# Fitting a minibinder to a fungal cyclin-dependent kinase regulatory subunit

An exposed β-sheet that mixes aromatic, aliphatic and acidic side chains poses a chemical problem: a partner must cover the nonpolar parts while compensating any polar group it strips of water. Here that surface belongs to a fungal cyclin-dependent kinase regulatory subunit, and the partner is a 76-residue minibinder. All structures and effects described here are computed predictions, with no binding measurements behind them.

Target sequence: MTPEEMGIDTSRRNPSPRPLSDNERARLEEFIDSIHYSTRYSDSEYEYRHVQLPKAMLKAIPSDYHDKSKGTLKLLWEEEWRAMGITQSLGWEHYEVHEPEPHILLFKRPLNYQPPQC

Starting binder: SNELTIDFEEDDPLLLLGFLINLRRRLRGKRAPRKIRIRYTRRGRRALEAFLRRFRRYLRERGMSERDFAFEVEEE

This is the structural model for those sequences.
């Protein structure tokens, strides 16, 4: 299932995944152990999971990952949120931001996701 | 979909917060679930109790009640 088929607004992402420089990655390393991951809940179509970043981590995240107009992050490509240090299994998509608490990222994955066979 | 299922297996404050965020988004988009199924274990009872307190408060602030949903609670 593509992100568009999941209803994810890909126009809110960077045009393509933006890699982190070595310096940017190094600045984020101190926060990785402080990232919190919720358990999951579901509806008939998706599983949902939320990831809480330390608030100080937001200041270390490159400006290209931020949506300045909303004061939140952009929707992130998988390559981007993995590069920041978020670790979770395959199939999860960052689908929404929550403006009052911008350090919380909302993820969803199709119910019964099967990874590609390669 | 019209059903949300949430499992409280342990005390998980982020799960509670995130679920309420998701629910609020559905209500604003007029995609309210008809049914909320809650399952819990002994280890998750604290999280369930916190959820119910915040959920009821959230509903009251909007002039709603638990009666607006098909609400099922089940201990596993």
């Amino acid at each position: 299932m593509t992100p568009e088929e999941m209803g994810i607004d890909t126009s809110r992402r960077n045009p393509s995944p933006r890699p982190l420089s070595d310096n940017e990655r190094a600045r984020l390393e101190e926060f990785i152990d402080s990232i919190h991951y919720s358990t999951r809940y579901s509806d008939s179509e998706y599983e949902y999971r939320h990831v809480q970043l330390p608030k100080a981590m937001l200041k270390a995240i490159p400006s290209d990952y931020h949506d300045k107009s909303k004061g939140t992050l952009k929707l992130l490509w998988e390559e981007e949120w993995r590069a920041m240090g978020i670790t979770q299994s395959l199939g999860w998509e960052h689908y929404e931001v929550h403006e009052p608490e911008p350090h919380i990222l909302l993820f969803k994955r199709p119910l019964n996701y099967q990874p590609p066979q390669c | 979909s019209n059903e949300l299922t949430i499992d409280f297996e342990e005390d998980d404050p982020l799960l509670l917060l995130g679920f309420l965020i998701n629910l609020r988004r559905r209500l604003r988009g007029k995609r309210a679930p008809r049914k909320i199924r809650i399952r819990y274990t002994r280890r998750g009872r604290r999280a369930l109790e916190a959820f119910l307190r915040r959920f009821r408060r959230y509903l009251r602030e909007r002039g709603m009640s638990e009666r607006d949903f098909a609400f099922e609670v089940e201990e596993e």

Each mutant is made from the best design so far and compared with it. All swaps are in the binder.

## L17K

The first swap replaces Leu17, in the binder's first helix, with lysine. The starting design has no reliable placement on the target, so the leucine's contacts are unknown. With L17K, the binder is expected to bind far more tightly.

Lys17 lies against target Ile104 and forms a salt bridge with target Glu101. Lysine probably suits this spot because its hydrocarbon stem can cover a nonpolar neighbour while its charged tip reaches the acid. L17K is carried forward.

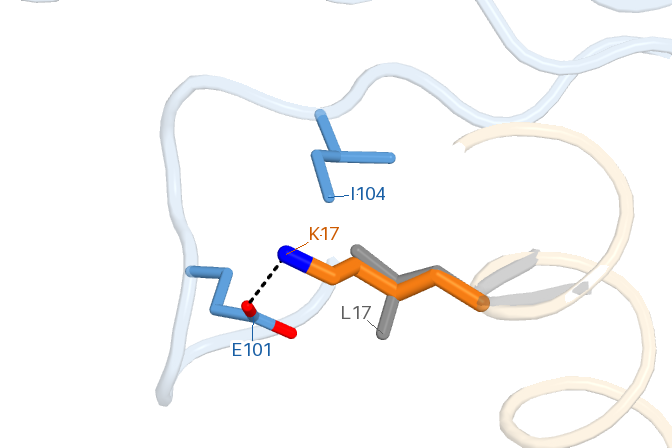
L17K beside target Glu101 and Ile104, with the old side chain in gray, the new one in orange and target residues in blue. The close-ups each come from a single predicted structure, whose polar contacts are dashed; the description keeps to bonds found in a majority of the models.

## K17R

Arginine now replaces Lys17, the partner of target Glu101 and Ile104. Introduce K17R and what you get is a steep decline in predicted binding.

The mutant cannot be placed on the target with confidence. Since both side chains are positive, charge alone seems insufficient; arginine's longer reach and broad, flat tip may fit poorly here.

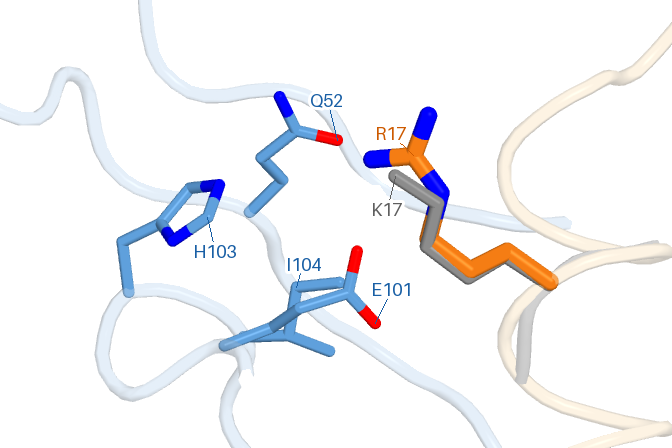
K17R with target Gln52, Glu101, His103 and Ile104.

## E9P

Glu9, a binder loop residue with no lasting target contact, becomes proline. The computed change in binding for E9P is a large decrease.

No dependable bound arrangement emerges, and direct contacts offer no explanation. Proline restricts the backbone and removes an amide hydrogen, so it may distort the loop joining the first strand to the first helix.

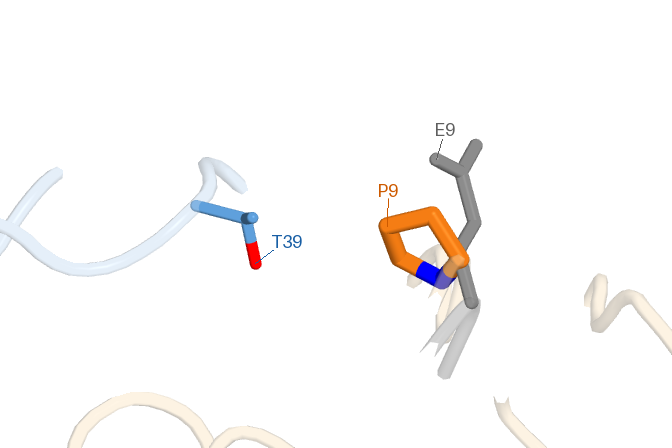
E9P with target Thr39.

## K17R/R25N

This mutant pairs arginine at position 17 with asparagine at position 25, further along the same helix. Beforehand, Lys17 makes a salt bridge with target Glu101, and Arg25 does so with target Glu96. Benchmarked against the best design so far, K17R/R25N ranks far lower for predicted binding.

The binder's placement becomes uncertain. K17R does this by itself, so the result cannot tell us what Arg25 is worth.

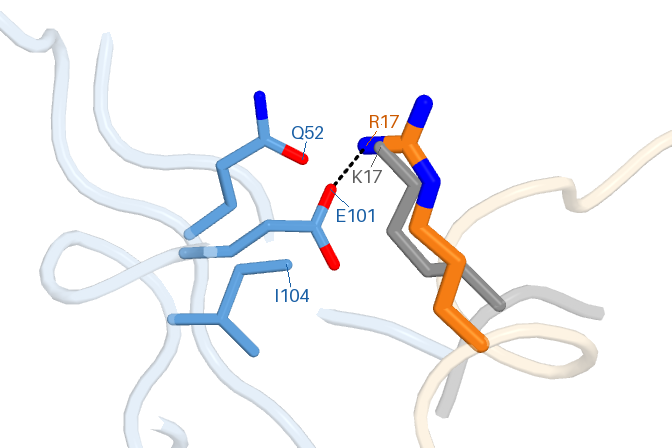
The K17R swap of the double mutant, with target Gln52, Glu101 and Ile104.

## K17I

Nonpolar isoleucine takes the place of Lys17 beside target Glu101 and Ile104. With the best design so far as the baseline, K17I sharply lowers predicted affinity.

Ile17 still touches target Ile104, but the salt bridge is gone. Elsewhere, binder Ile21 meets target Leu106, while binder Leu15 leaves target Thr39. Taken together, leucine, isoleucine and arginine suggest that position 17 needs both a positive charge and lysine's slender shape.

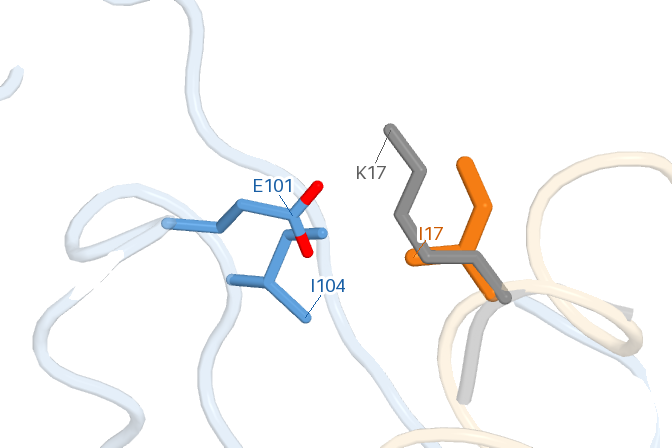
K17I with target Glu101 and Ile104.

## I6L

Ile6, in the binder's first strand, rests against target Tyr41 and is swapped for its isomer leucine. The modelled effect of I6L on binding is strongly negative.

Leu6 only grazes the tyrosine. Binder Leu4 also loses target Asp43, and binder Leu15 loses target Thr39. Isoleucine branches nearer the backbone and generally favors strands, so it may both reach the ring better and steady this part of the interface.

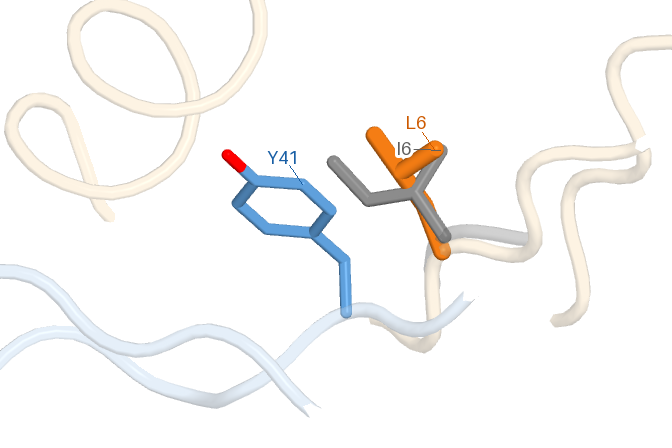
I6L with target Tyr41.

## L4Q

On the same strand, Leu4 sits against target Asp43 and is changed to glutamine. With L4Q, the binder is expected to bind much less tightly.

The prediction no longer settles on a credible complex. A polar amide might look a natural neighbour for aspartate, but this position probably relies on nonpolar packing, either against the target or within the binder.

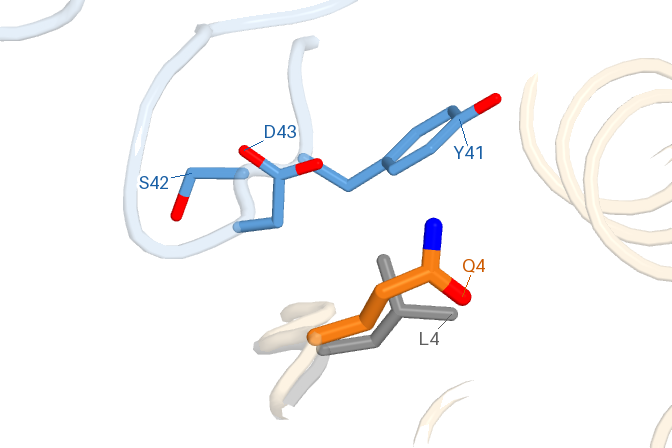
L4Q with target Tyr41, Ser42 and Asp43.

## L4I/T5S

Leu4, which touches target Asp43, becomes isoleucine. Thr5, whose backbone hydrogen-bonds to that of target Ser42, becomes serine. Introduce L4I/T5S and what you get is an improvement in predicted binding.

Ile4 keeps target Asp43 and also reaches target Tyr41, while Ser5 preserves the backbone bond. The added packing against the tyrosine is a plausible cause, but neither swap is tested alone, so neither can claim the credit. Both join L17K in the best design so far.

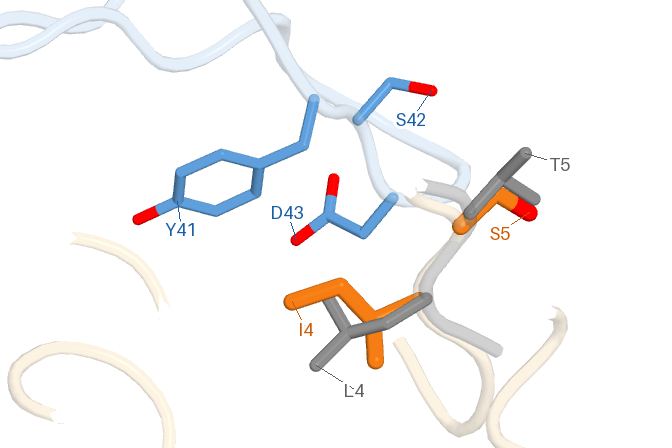
L4I/T5S with target Tyr41, Ser42 and Asp43.

## A70E

Ala70, in the binder's third strand, has no persistent contact with the target and is replaced by glutamate. For A70E, the predicted change in binding is a decrease.

Glu70 finds no stable partner on the target either, so contacts do not explain the result. Added negative charge may be unwelcome against an acidic site, or the larger side chain may disturb the binder's fold.

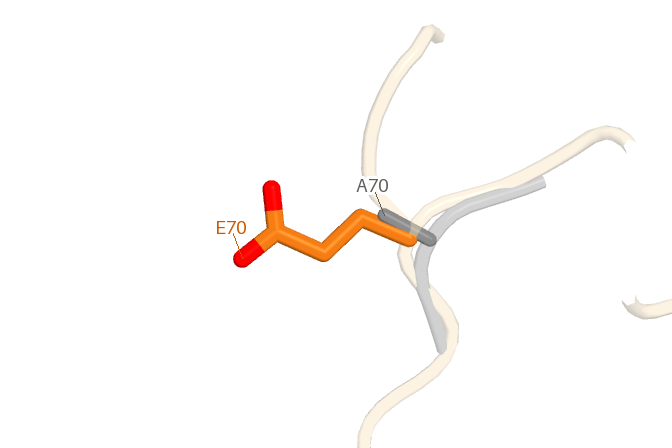
A70E, with no target residue close enough to be drawn.

## R26S

Arg26, in the first helix, forms a salt bridge with target Asp43 and a hydrogen bond with target Tyr48. Here it becomes serine. Set against the best design so far, R26S ranks far lower for computed binding.

Ser26 holds neither partner. Binder Asn22 shifts its packing from target Tyr41 to target Tyr48, and binder Ile4 also loses that Tyr41 contact. Serine is probably too short to span the gap, and it has no charge to offer the aspartate.

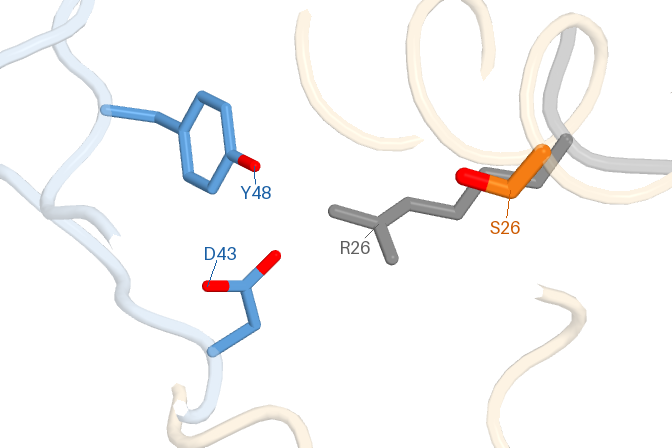
R26S with target Asp43 and Tyr48.

## R26D

The same arginine, linked to target Asp43 and Tyr48, now becomes aspartate. Relative to the best design so far, R26D greatly lowers modelled affinity.

Asp26 makes no sustained target contact. Binder Asp12 picks up target Ser38, but target Tyr41 loses its hydrogen bond with the backbone of binder Gly18 and its packing with binder Asn22. Charge repulsion may contribute, although the result with neutral serine suggests that losing arginine's interactions is damaging enough.

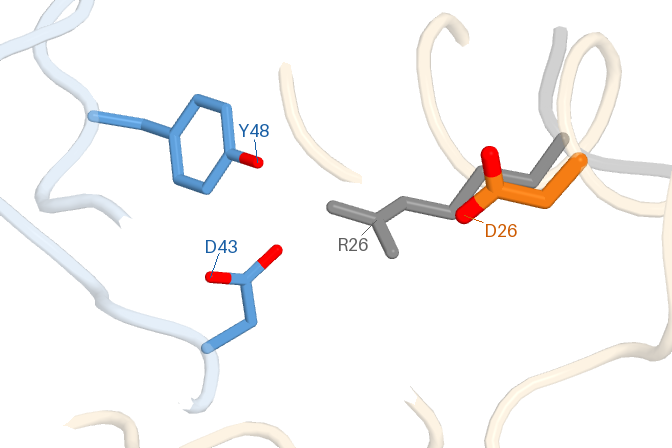
R26D with target Asp43 and Tyr48.

## L15A

Leu15, early in the first helix, leans on target Tyr41 in the best design so far and is swapped for alanine. The predicted effect of L15A on binding is strongly negative.

Ala15 touches target Thr39 instead, and binder Asn22 loses its hydrogen bond to target Tyr41. A methyl group probably cannot fill the space beside the ring, allowing the helix to settle differently.

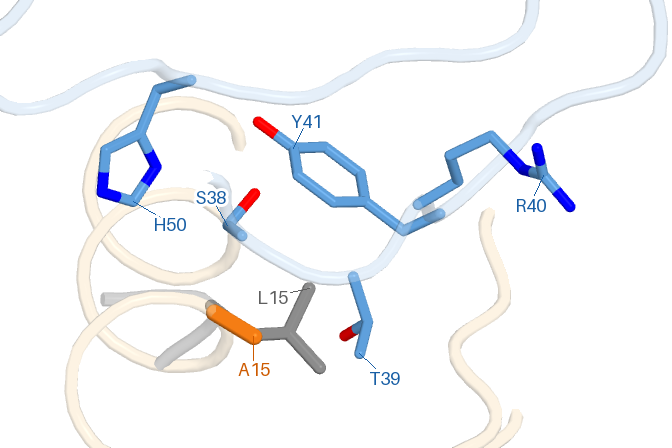
L15A with target Ser38, Thr39, Arg40, Tyr41 and His50.

## S5N

Ser5, paired backbone to backbone with target Ser42, becomes asparagine. With S5N, the binder is expected to bind less tightly.

The backbone bond survives, but binder Ile4 comes away from target Tyr41 and Asp43, and binder Asn22 no longer hydrogen-bonds to that tyrosine. Asparagine is generally less suited to strands than threonine or serine, which may alter how its neighbours sit.

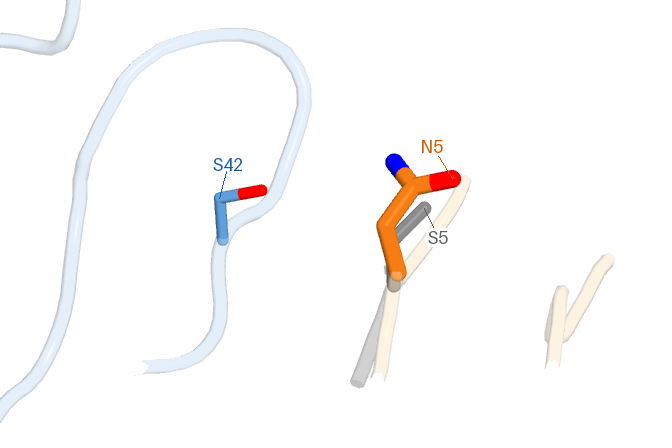
S5N with target Ser42.

## D7V

Asp7, in the first strand, has no consistent target contact and is changed to valine. Introduce D7V and predicted binding improves.

Val7 has no consistent contact either, so any explanation is indirect. Its β-branched side chain may stabilize the strand that carries Ile4 and Ile6, and removing a negative charge may ease the approach to an acidic surface. D7V is carried forward.

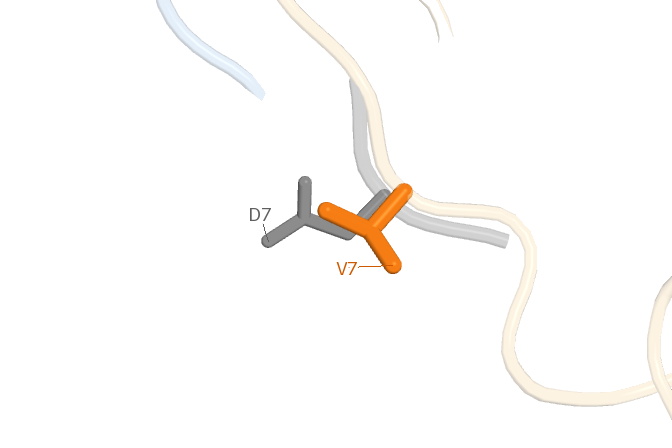
D7V, with no target residue near enough to be shown.

## Y40F

The binder's Tyr40, in its second strand, does not steadily engage the target. Swapping it for phenylalanine removes its hydroxyl. The computed change in binding for Y40F is essentially none.

Phe40 likewise has no regular target partner, suggesting that the hydroxyl matters little to the interface. The swap is not kept.

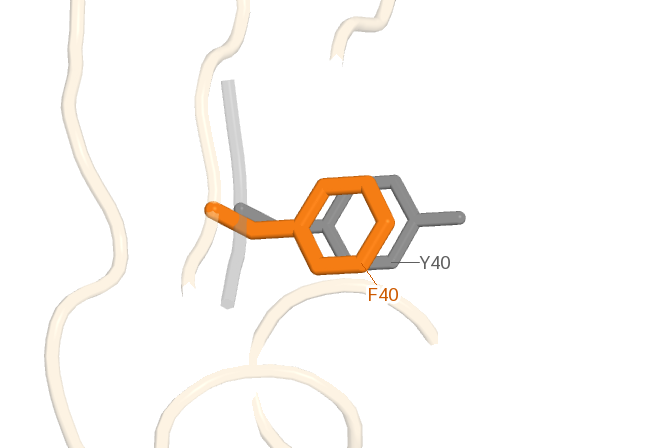
Y40F, with no target residue close enough to appear.

## R39V

Neighbouring Arg39, also without a lasting target contact, becomes valine. Benchmarked against the best design so far, R39V ranks about equally for predicted binding.

Val39 gains no steady contact. Evidently a valine in a strand does not automatically help, so the benefit at position 7 may depend on location or on the charge removed. Arg39 stays.

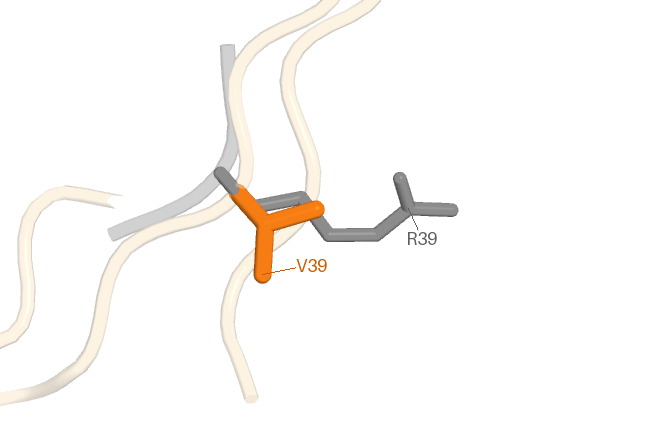
R39V, with no target residue within drawing range.

## L14H

Leu14, in the first helix, nestles among target His36, Tyr37, Ser38, His50, Val51, Gln52 and Ile104. It is replaced by histidine. With the best design so far as the baseline, L14H sharply lowers predicted affinity.

No trustworthy placement remains from which to read new contacts. Although several surrounding residues are polar, this niche probably favors an aliphatic side chain over a flat, polar ring that needs hydrogen-bond partners when buried.

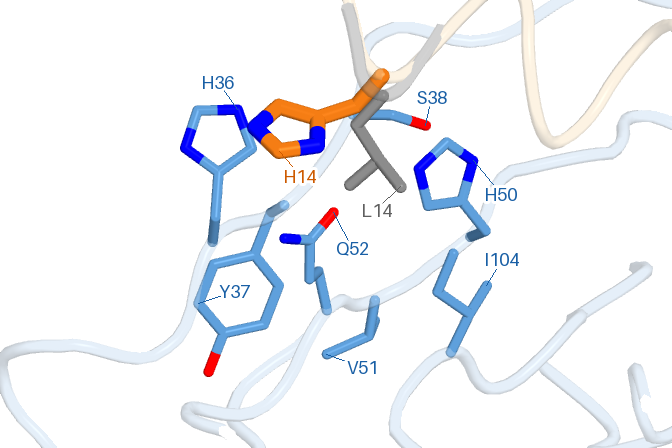
L14H with target His36, Tyr37, Ser38, His50, Val51, Gln52 and Ile104.

## L15I

Leu15, which now contacts target Ser38 as well as Tyr41, becomes isoleucine. The modelled effect of L15I on binding is negative.

Ile15 keeps both partners, but binder Lys17 slips off target Ile104, while binder Ile21 gains target Leu106. Branching near the backbone is less comfortable in a helix and may nudge it out of position. Together with L15A, this suggests that both leucine's size and its shape matter. Leu15 stays.

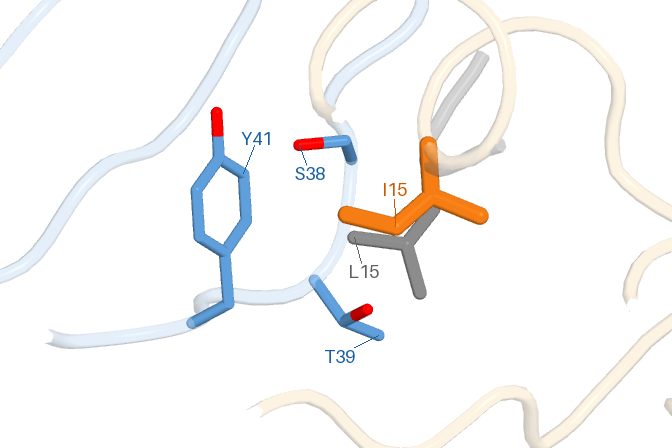
L15I with target Ser38, Thr39 and Tyr41.

## The resulting design: L4I/T5S/D7V/L17K

The overall best design carries L4I/T5S/D7V/L17K. It is predicted to bind far better than the start, and its interface is modelled with confidence.

Final binder: SNEISIVFEEDDPLLLKGFLINLRRRLRGKRAPRKIRIRYTRRGRRALEAFLRRFRRYLRERGMSERDFAFEVEEE

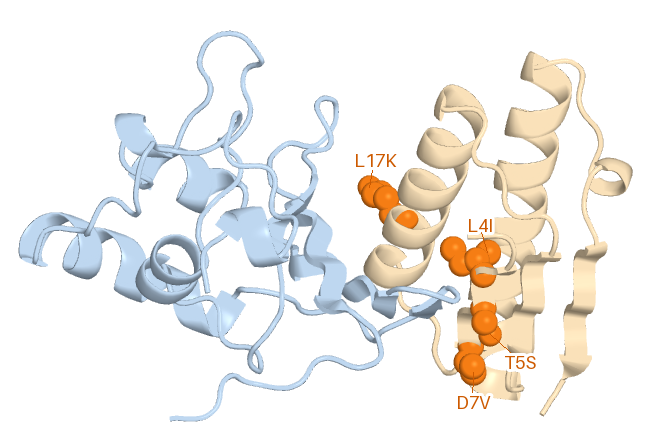
The whole final complex, with the target in pale blue, the binder in pale orange and side chains that differ from the start as orange spheres.

## What this target wants from a binder

The predictions favor positive side chains that reach the target's acids from the first helix: lysine at 17 for target Glu101 and Ile104, and arginine at 26 for target Asp43 and Tyr48. Binder Arg25 pairs with target Glu96, though its contribution is never isolated.

They also favor closely fitted nonpolar side chains. Binder Leu14 fills the niche beside target His50, while binder Ile4, Ile6 and Leu15 gather around target Tyr41. Binder Gly18, Phe19 and Asn22 also meet that tyrosine but are untested. Along the first strand, the favored combination includes serine at 5, backbone-paired with target Ser42, and valine at 7, which probably acts indirectly.

The predictions argue against polar replacements such as glutamine at 4 or histidine at 14, short side chains at 15 or 26, asparagine at 5, proline at 9 and glutamate at 70. Even conservative swaps deserve caution: K17R, I6L and L15I preserve chemical class, yet each weakens predicted binding.